# Antibody Fv design against an Immunity 22 family protein

The target is an Immunity 22 family protein from Gammaproteobacteria, or possibly one domain of it.

Target sequence: MSDNKVHLWIGSNFLSEEDYMSYFELDYSTEGDIDDPNYKVRGFCRDLGIKWYDEDFIGIIPREENEVSLDILLEEAAIDEDEIKTVKAKCKSLGIKKANAMVWYADAELNIKPDSAISYNGLKYIGLFEGD

Starting Fv, numbered sequentially along each chain: VH: EVQLQESGPSLVKPSQTLSLTCSVTGDSVTKKSWSWIRKFPGNKLEYMGYILRDGDTNYHPSLKSRISITRDTSKNQHYLQLSSVTTEDTATYYCANVRLRYWGEGTLVTVSA VL: DIVLTQSPATLSVTPGDSVSLSCRASQSVGLRLHWYQQKSHESPRLLIKYANERESGIPSRFSGSGSGTDFTLSINSVETEDFGMYFCQQSNKLPYTFGGGTKLEIK

This is the structural model for those sequences.
Amino acid sequence: MSDNKVHLWIGSNFLSEEDYMSYFELDYSTEGDIDDPNYKVRGFCRDLGIKWYDEDFIGIIPREENEVSLDILLEEAAIDEDEIKTVKAKCKSLGIKKANAMVWYADAELNIKPDSAISYNGLKYIGLFEGD
Amino acid sequence: EVQLQESGPSLVKPSQTLSLTCSVTGDSVTKKSWSWIRKFPGNKLEYMGYILRDGDTNYHPSLKSRISITRDTSKNQHYLQLSSVTTEDTATYYCANVRLRYWGEGTLVTVSA
Amino acid sequence: DIVLTQSPATLSVTPGDSVSLSCRASQSVGLRLHWYQQKSHESPRLLIKYANERESGIPSRFSGSGSGTDFTLSINSVETEDFGMYFCQQSNKLPYTFGGGTKLEIK
Repeated sequence: MSDNKVHLWIGSNFLSEEDYMSYFELDYSTEGDIDDPNYKVRGFCRDLGIKWYDEDFIGIIPREENEVSLDILLEEAAIDEDEIKTVKAKCKSLGIKKANAMVWYADAELNIKPDSAISYNGLKYIGLFEGD
Repeated sequence: EVQLQESGPSLVKPSQTLSLTCSVTGDSVTKKSWSWIRKFPGNKLEYMGYILRDGDTNYHPSLKSRISITRDTSKNQHYLQLSSVTTEDTATYYCANVRLRYWGEGTLVTVSA
Repeated sequence: DIVLTQSPATLSVTPGDSVSLSCRASQSVGLRLHWYQQKSHESPRLLIKYANERESGIPSRFSGSGSGTDFTLSINSVETEDFGMYFCQQSNKLPYTFGGGTKLEIK
């Protein structure tokens, strides 16, 4: 009945599509063996302090060409629509009035403690919200 | 589930205002952003504009002087008004959410003397 | 306004055929190109969002590809329920615009 909780990042990033998406890449060169000495912890995982995330649980929404209203972005967020007002208030408190980029991650036992003060490839961590 | 249904006149005279209602069930009208689309004879679709959750609107530039999109939370409805219609406004009108995932059934409006 | 040009205008096929529908944008829309199906007497239905992401409940025989200005909707092994109109739509720049459509009809 109740949905999983969802972590949400919002901000702006105007890098090329290749450079933007490379931040989220996982290292498959060791065939998923994250304990292999050749395994590389990449950008998103490094900034979160983890070695791996489940690609089935992430939503990396294609960026808008320019910054847009948060209501436009949040149509694609996997959060309960009753959370939208809270998300917008958190964005305003973080200095985000418009944005072009959004990432969400459905919390499936992933124990992370993101820091809203740091940049995740130009995005800020907004919070953990009820999923839709 | 969210369901949308258009209602309004099927015949409107030139120079009058076309007024359509979109009735929303399965969700509150204030929890989503809504849009209107029309399909002209010949299968040309036009994204007419939208109203966001906070009430801000955006309209197609060719319609900006004639169009109004509004909502009424007590009736759980949103509305299209298109003033000064001509026969070129004859189309099937659809309400939808902004991202066009949910669509109403559409209503044909004919503008004729 | 970004003009989306769909081709062919009409595609006549036998069930079981595989087909490709083209949508070309007058300027880059990045990945913000979406595909809709509209059958007779029905409302449009979202098939593919963001060029290549299948909407929930859409059969795997539908797929999308492309970026920038050139996009393709592919239907692998057309079924009888697939006949109807197909439209592309861009959401990269306001006003959002649609292509002129491709009619998929039985041969």

All structures and binding outcomes here come from computation, and none has been checked by experiment.

## CDR-H1, CDR-H2 and neighboring loops

The first mutant is VH K32H+L52Y+D54A. In the starting design, K32 forms a salt bridge with target E81, L52 packs against target D71 and I72, and D54 makes a backbone hydrogen bond to D71 despite their shared charge. The mutant is predicted to bind much worse, and the model cannot place it reliably. A lost charge pair or crowding by tyrosine could be responsible, but the replacements cannot be judged separately.

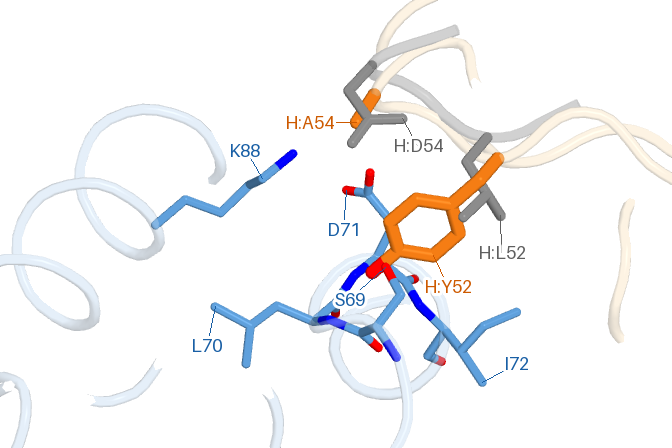
VH L52Y+D54A, laid onto the parent's pose near target D71, I72 and K88, with old side chains in gray, new ones in orange and target residues in blue. Each close-up shows one of several predicted models, with close polar atoms joined by dashes; only those that persist from model to model count as bonds in the text.

VH K32V+L52N+R99K revisits two of those positions and adds R99, which pairs with target E64, hydrogen-bonds to the I72 backbone and lies against I72 and E75. Predicted binding is again far worse, with no dependable binding mode. Lysine keeps the charge but offers fewer hydrogen bonds than arginine, while the other replacements remove a positive charge and a hydrophobic contact. Any of these may matter.

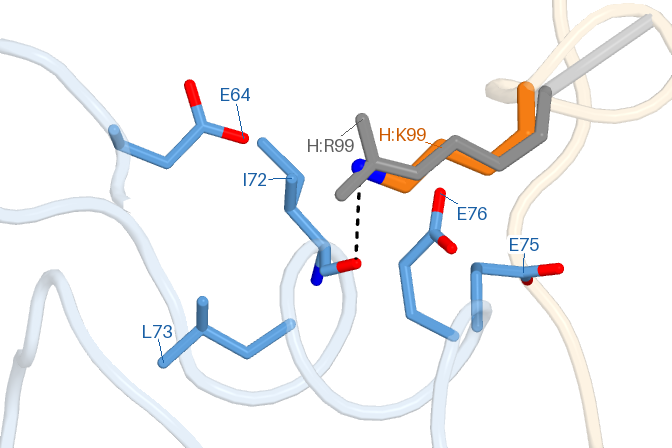
VH R99K beside target E64, I72, E75 and E76.

VH S33D alters a serine that makes a backbone hydrogen bond to target E75. This single replacement is predicted to bind much worse and leaves the complex poorly defined. A carboxylate so near target D71 and E75 is probably repelled.

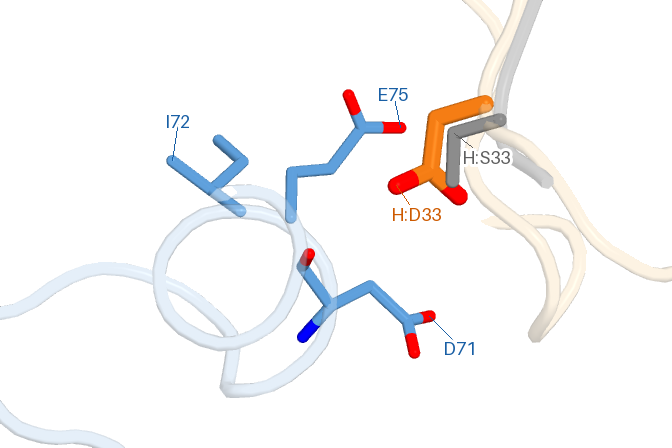
VH S33D with target D71, I72 and E75.

The next mutant combines VH R53T+VL L31F. R53 forms salt bridges with target D71 and E75, hydrogen-bonds to the D71 backbone and packs against D71 and I84, while L31 rests on target P62. The pair is predicted to bind far worse, and its placement is uncertain. Threonine lacks the reach and charge of arginine, although the bulkier phenylalanine may also contribute.

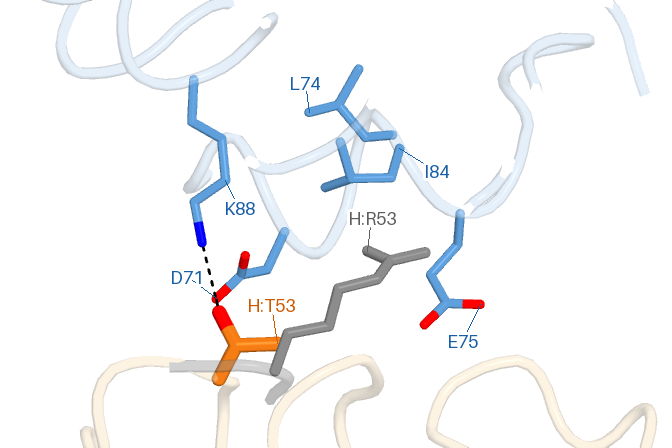
VH R53T near target D71, E75 and I84.

## The surface around target I72 and E64

VH Y50I replaces an aromatic ring that packs against target I72. The mutant is predicted to bind much better and becomes the parent sequence. I50 only grazes I72, and the other changes lie in VL: R32 gains packing against target P62, and Y50 gains packing against target I61 and a hydrogen bond to E76, while N92 loses its hydrogen bond to target E65. The smaller side chain may let the Fv settle differently, but the local contact does not explain the gain.

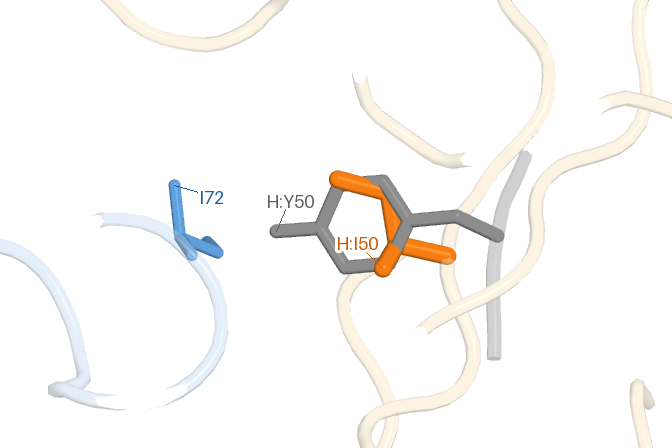
VH Y50I next to target I72.

VH I50L+VL Y96M changes that lightly touching isoleucine and a tyrosine that packs against and hydrogen-bonds to target E64. The result is predicted to bind far worse, without a trustworthy pose. Loss of the ring at VL 96 is a plausible cause, though the different branching of leucine cannot be excluded.

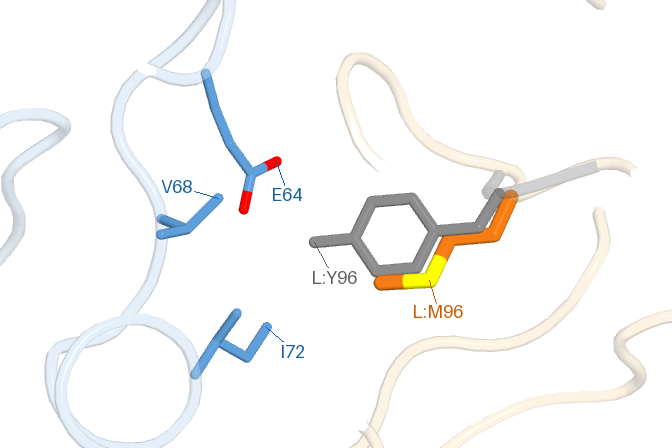
VL Y96M, laid onto the parent's pose, with target E64, V68 and I72.

VL S91D+Y96W changes the same tyrosine along with a serine that scarcely reaches target E64. This mutant is predicted to bind better, and both replacements enter the parent sequence. W96 packs against target I72 and VL N92 gains packing against target E65, while the VL R32 salt bridge to target E64 disappears. D91 lies near target E76, a potentially repulsive pairing. The larger ring covering a hydrophobic side chain is the more likely benefit, but neither replacement is tested alone.

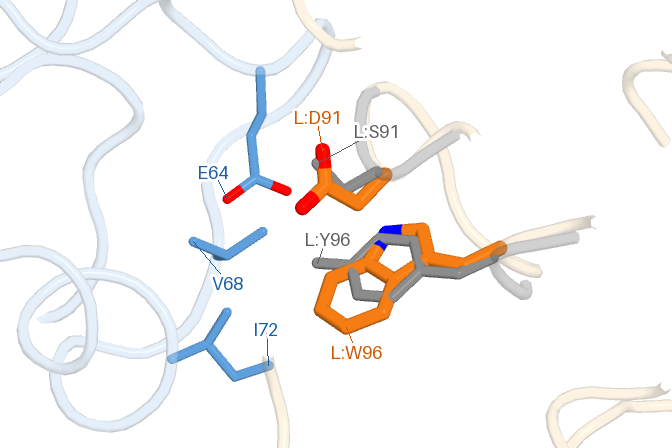
VL S91D+Y96W with target E64, V68 and I72.

## VH position 53 and VL position 92

In VH K32R+R53N+VL N92R, the outgoing K32 pairs with target E81, and R53 pairs with target E75 while packing against D71 and I84. N92 packs against target E65 and hydrogen-bonds to its backbone. The mutant is predicted to bind much worse. The new VH R32 bridges target E75 and E81, but N53 contacts only D71, and VH K31 loses its hold on target E81 and D82. VL R92 gains a salt bridge to target E17 and a hydrogen bond to the R63 backbone, yet sits near the positive charge of R63. That repulsion and the K31 losses may outweigh the new charge pairs.

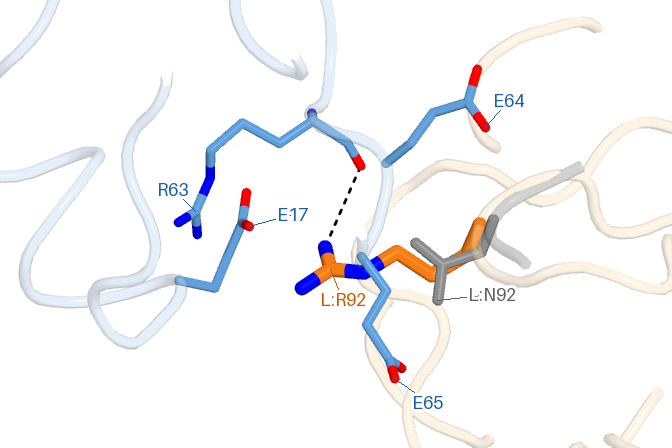
VL N92R among target E17, R63, E64 and E65.

VH R53N+N97H+VL N92Y replaces the same R53 and N92, together with an asparagine that just brushes target E75. It is predicted to bind about as well as the parent sequence, which is retained. N53 keeps only packing against target D71, H97 packs against and hydrogen-bonds to E75, and Y92 lies along target R63, E64 and E65. VH K31 no longer packs against target E81, nor VL W96 against I72. The gains may offset the losses, so R53 appears dispensable in at least this combination.

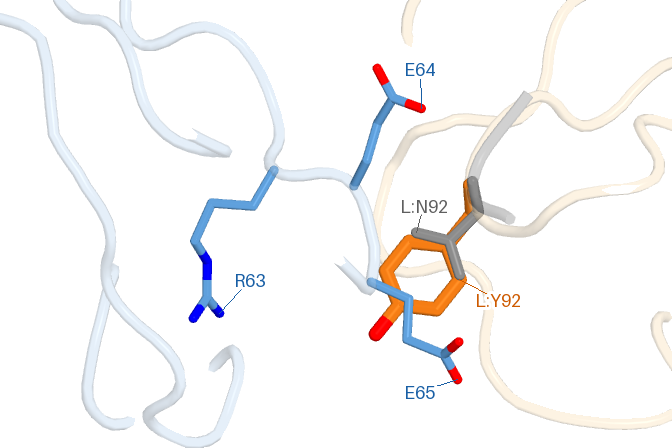
VL N92Y alongside target R63, E64 and E65.

## CDR-L2 and CDR-H1

VL N52S changes a residue with no persistent target contact. Predicted binding is essentially unchanged, and the replacement is not kept. Serine also makes no lasting contact, consistent with a position outside the interface.

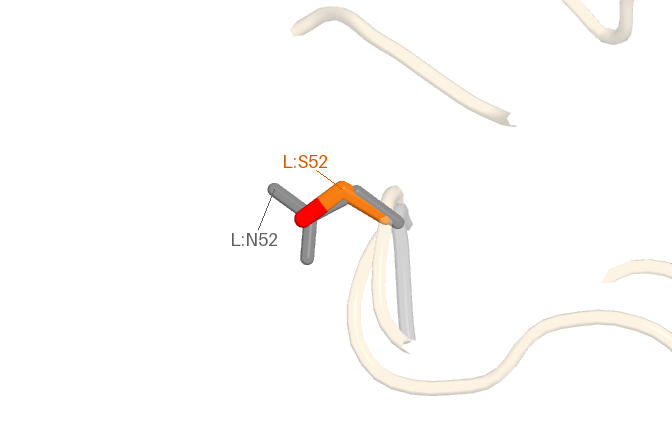
VL N52S, with no target residue near enough to draw.

VH D27S removes a negative charge close to target E81. The mutant is predicted to bind about the same, so the parent sequence stands. S27 hydrogen-bonds to E81, but this apparently favorable exchange has little effect, perhaps because solvent screens the original charges.

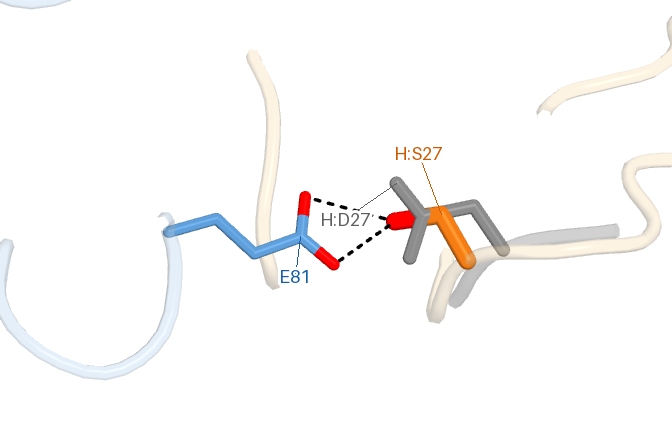
VH D27S beside target E81.

## The acidic patch at target D71, E75 and E76

VH D54G+N97T+VL D91E affects three residues facing target carboxylates. D54 makes a backbone hydrogen bond to D71, N97 lightly touches E75, and D91 is near E76. This mutant is predicted to bind far worse. G54 hardly contacts D71, T97 has no stable contact, and E91 remains near E76. VL Y50 and N92 lose packing against target E76 and E65, respectively, although VH S33 gains packing against target E75 and VL R32 regains its salt bridge to E64. Glycine may loosen CDR-H2, or the longer glutamate may disturb its neighbors, but the cause is unresolved.

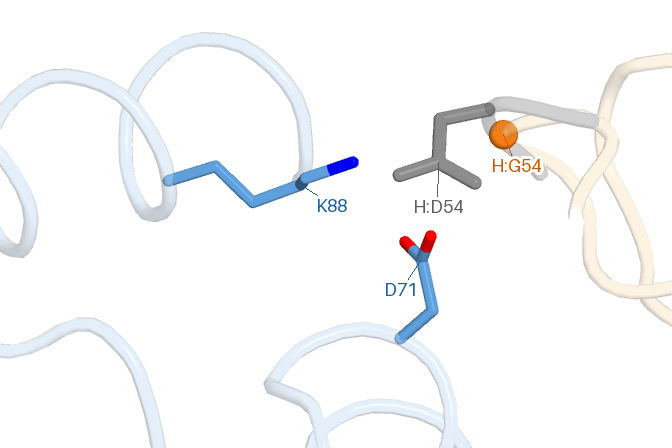
VH D54G near target D71 and K88.

VH I50Y+N58G+VL Y50R restores the original VH tyrosine in place of the isoleucine that grazes target I72. N58 has no steady contact, while VL Y50 packs against target P62 and E76 and hydrogen-bonds to E76. The mutant is predicted to bind better and becomes the parent sequence.

VL R50 keeps the P62 contact and forms a salt bridge with E76, VH Y50 again packs against I72, and G58 makes no lasting contact. VH N97 gains a hydrogen bond to target E75, VH R99 gains packing against I72, and VL D91 is no longer close to E76. The VH S33 hydrogen bond to E75 and VL N92 packing against target E65 are lost. Better charge matching at E76 is a plausible reason, though no replacement is isolated. The preferred residue at VH 50 may depend on its surroundings.

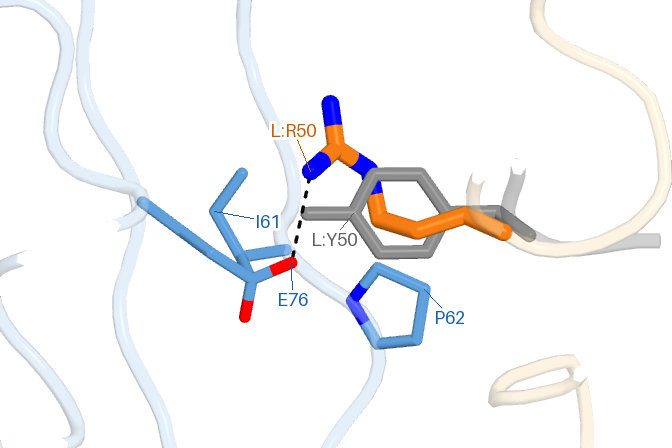
VL Y50R with target I61, P62 and E76.

VH S33R+VL R50M replaces a serine in marginal contact with target D71 and E75, and the arginine that touches target P62 and pairs with E76. The mutant is predicted to bind much worse and is not retained. M50 keeps only the P62 contact. R33 packs against D71 and pairs with target E81, but VH R53 loses its salt bridges to D71 and E75, and VH D27 is no longer near E81. R33 may displace R53, compounding the loss of the E76 salt bridge.

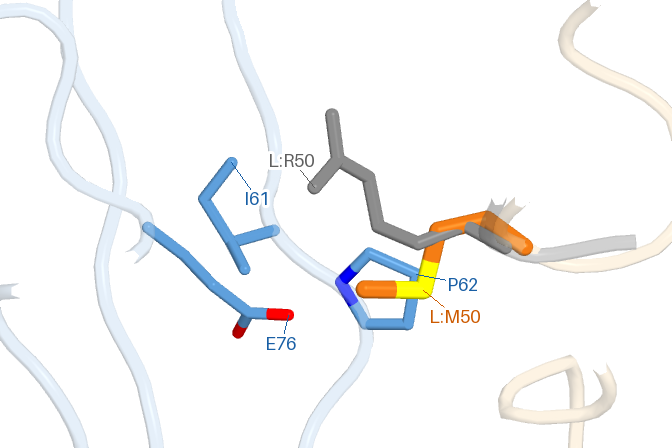
VL R50M with target I61, P62 and E76.

## The resulting interface

The best design carries VH N58G+VL Y50R+S91D+Y96W relative to the start. It is predicted to bind much better than the starting Fv, and its interface is modelled with confidence.

Best design: VH: EVQLQESGPSLVKPSQTLSLTCSVTGDSVTKKSWSWIRKFPGNKLEYMGYILRDGDTGYHPSLKSRISITRDTSKNQHYLQLSSVTTEDTATYYCANVRLRYWGEGTLVTVSA VL: DIVLTQSPATLSVTPGDSVSLSCRASQSVGLRLHWYQQKSHESPRLLIKRANERESGIPSRFSGSGSGTDFTLSINSVETEDFGMYFCQQDNKLPWTFGGGTKLEIK

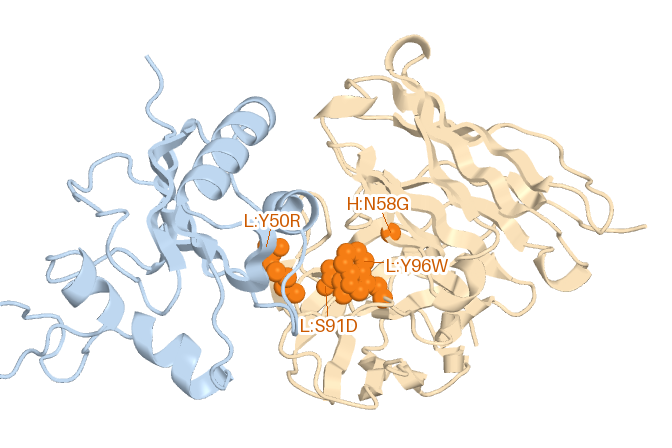
The whole final complex, with the target in pale blue, the Fv in pale orange and side chains that differ from the start as orange spheres.

The predictions favor well-placed positive side chains across this acidic surface. VH K31 and K32 pair with target D82 and E81, VH R53 with D71 and E75, and VH R99 with E64 and E76. VL R32 and R50 also meet target E76, and VL K93 pairs with E65.

Hydrophobic and hydrogen-bonding contacts complete the modelled interface. Target I72 is covered by VH Y50 and L52 and VL W96, and target P62 by VL L31, R32 and R50. VH N97 hydrogen-bonds to target E75, and VL N92 to the E65 backbone.

The clearest thing to avoid is aspartate at VH 33. Extra arginines are no general remedy, since mutants carrying them at VH 32 and VL 92, or at VH 33, are predicted to bind worse. The predictions also favor keeping VH K32, L52 and D54, an aromatic ring at VL 96, and a side chain able to hydrogen-bond to target E76 at VL 50, although that evidence comes from combined replacements. Serine at VH 27 or VL 52 makes little predicted difference.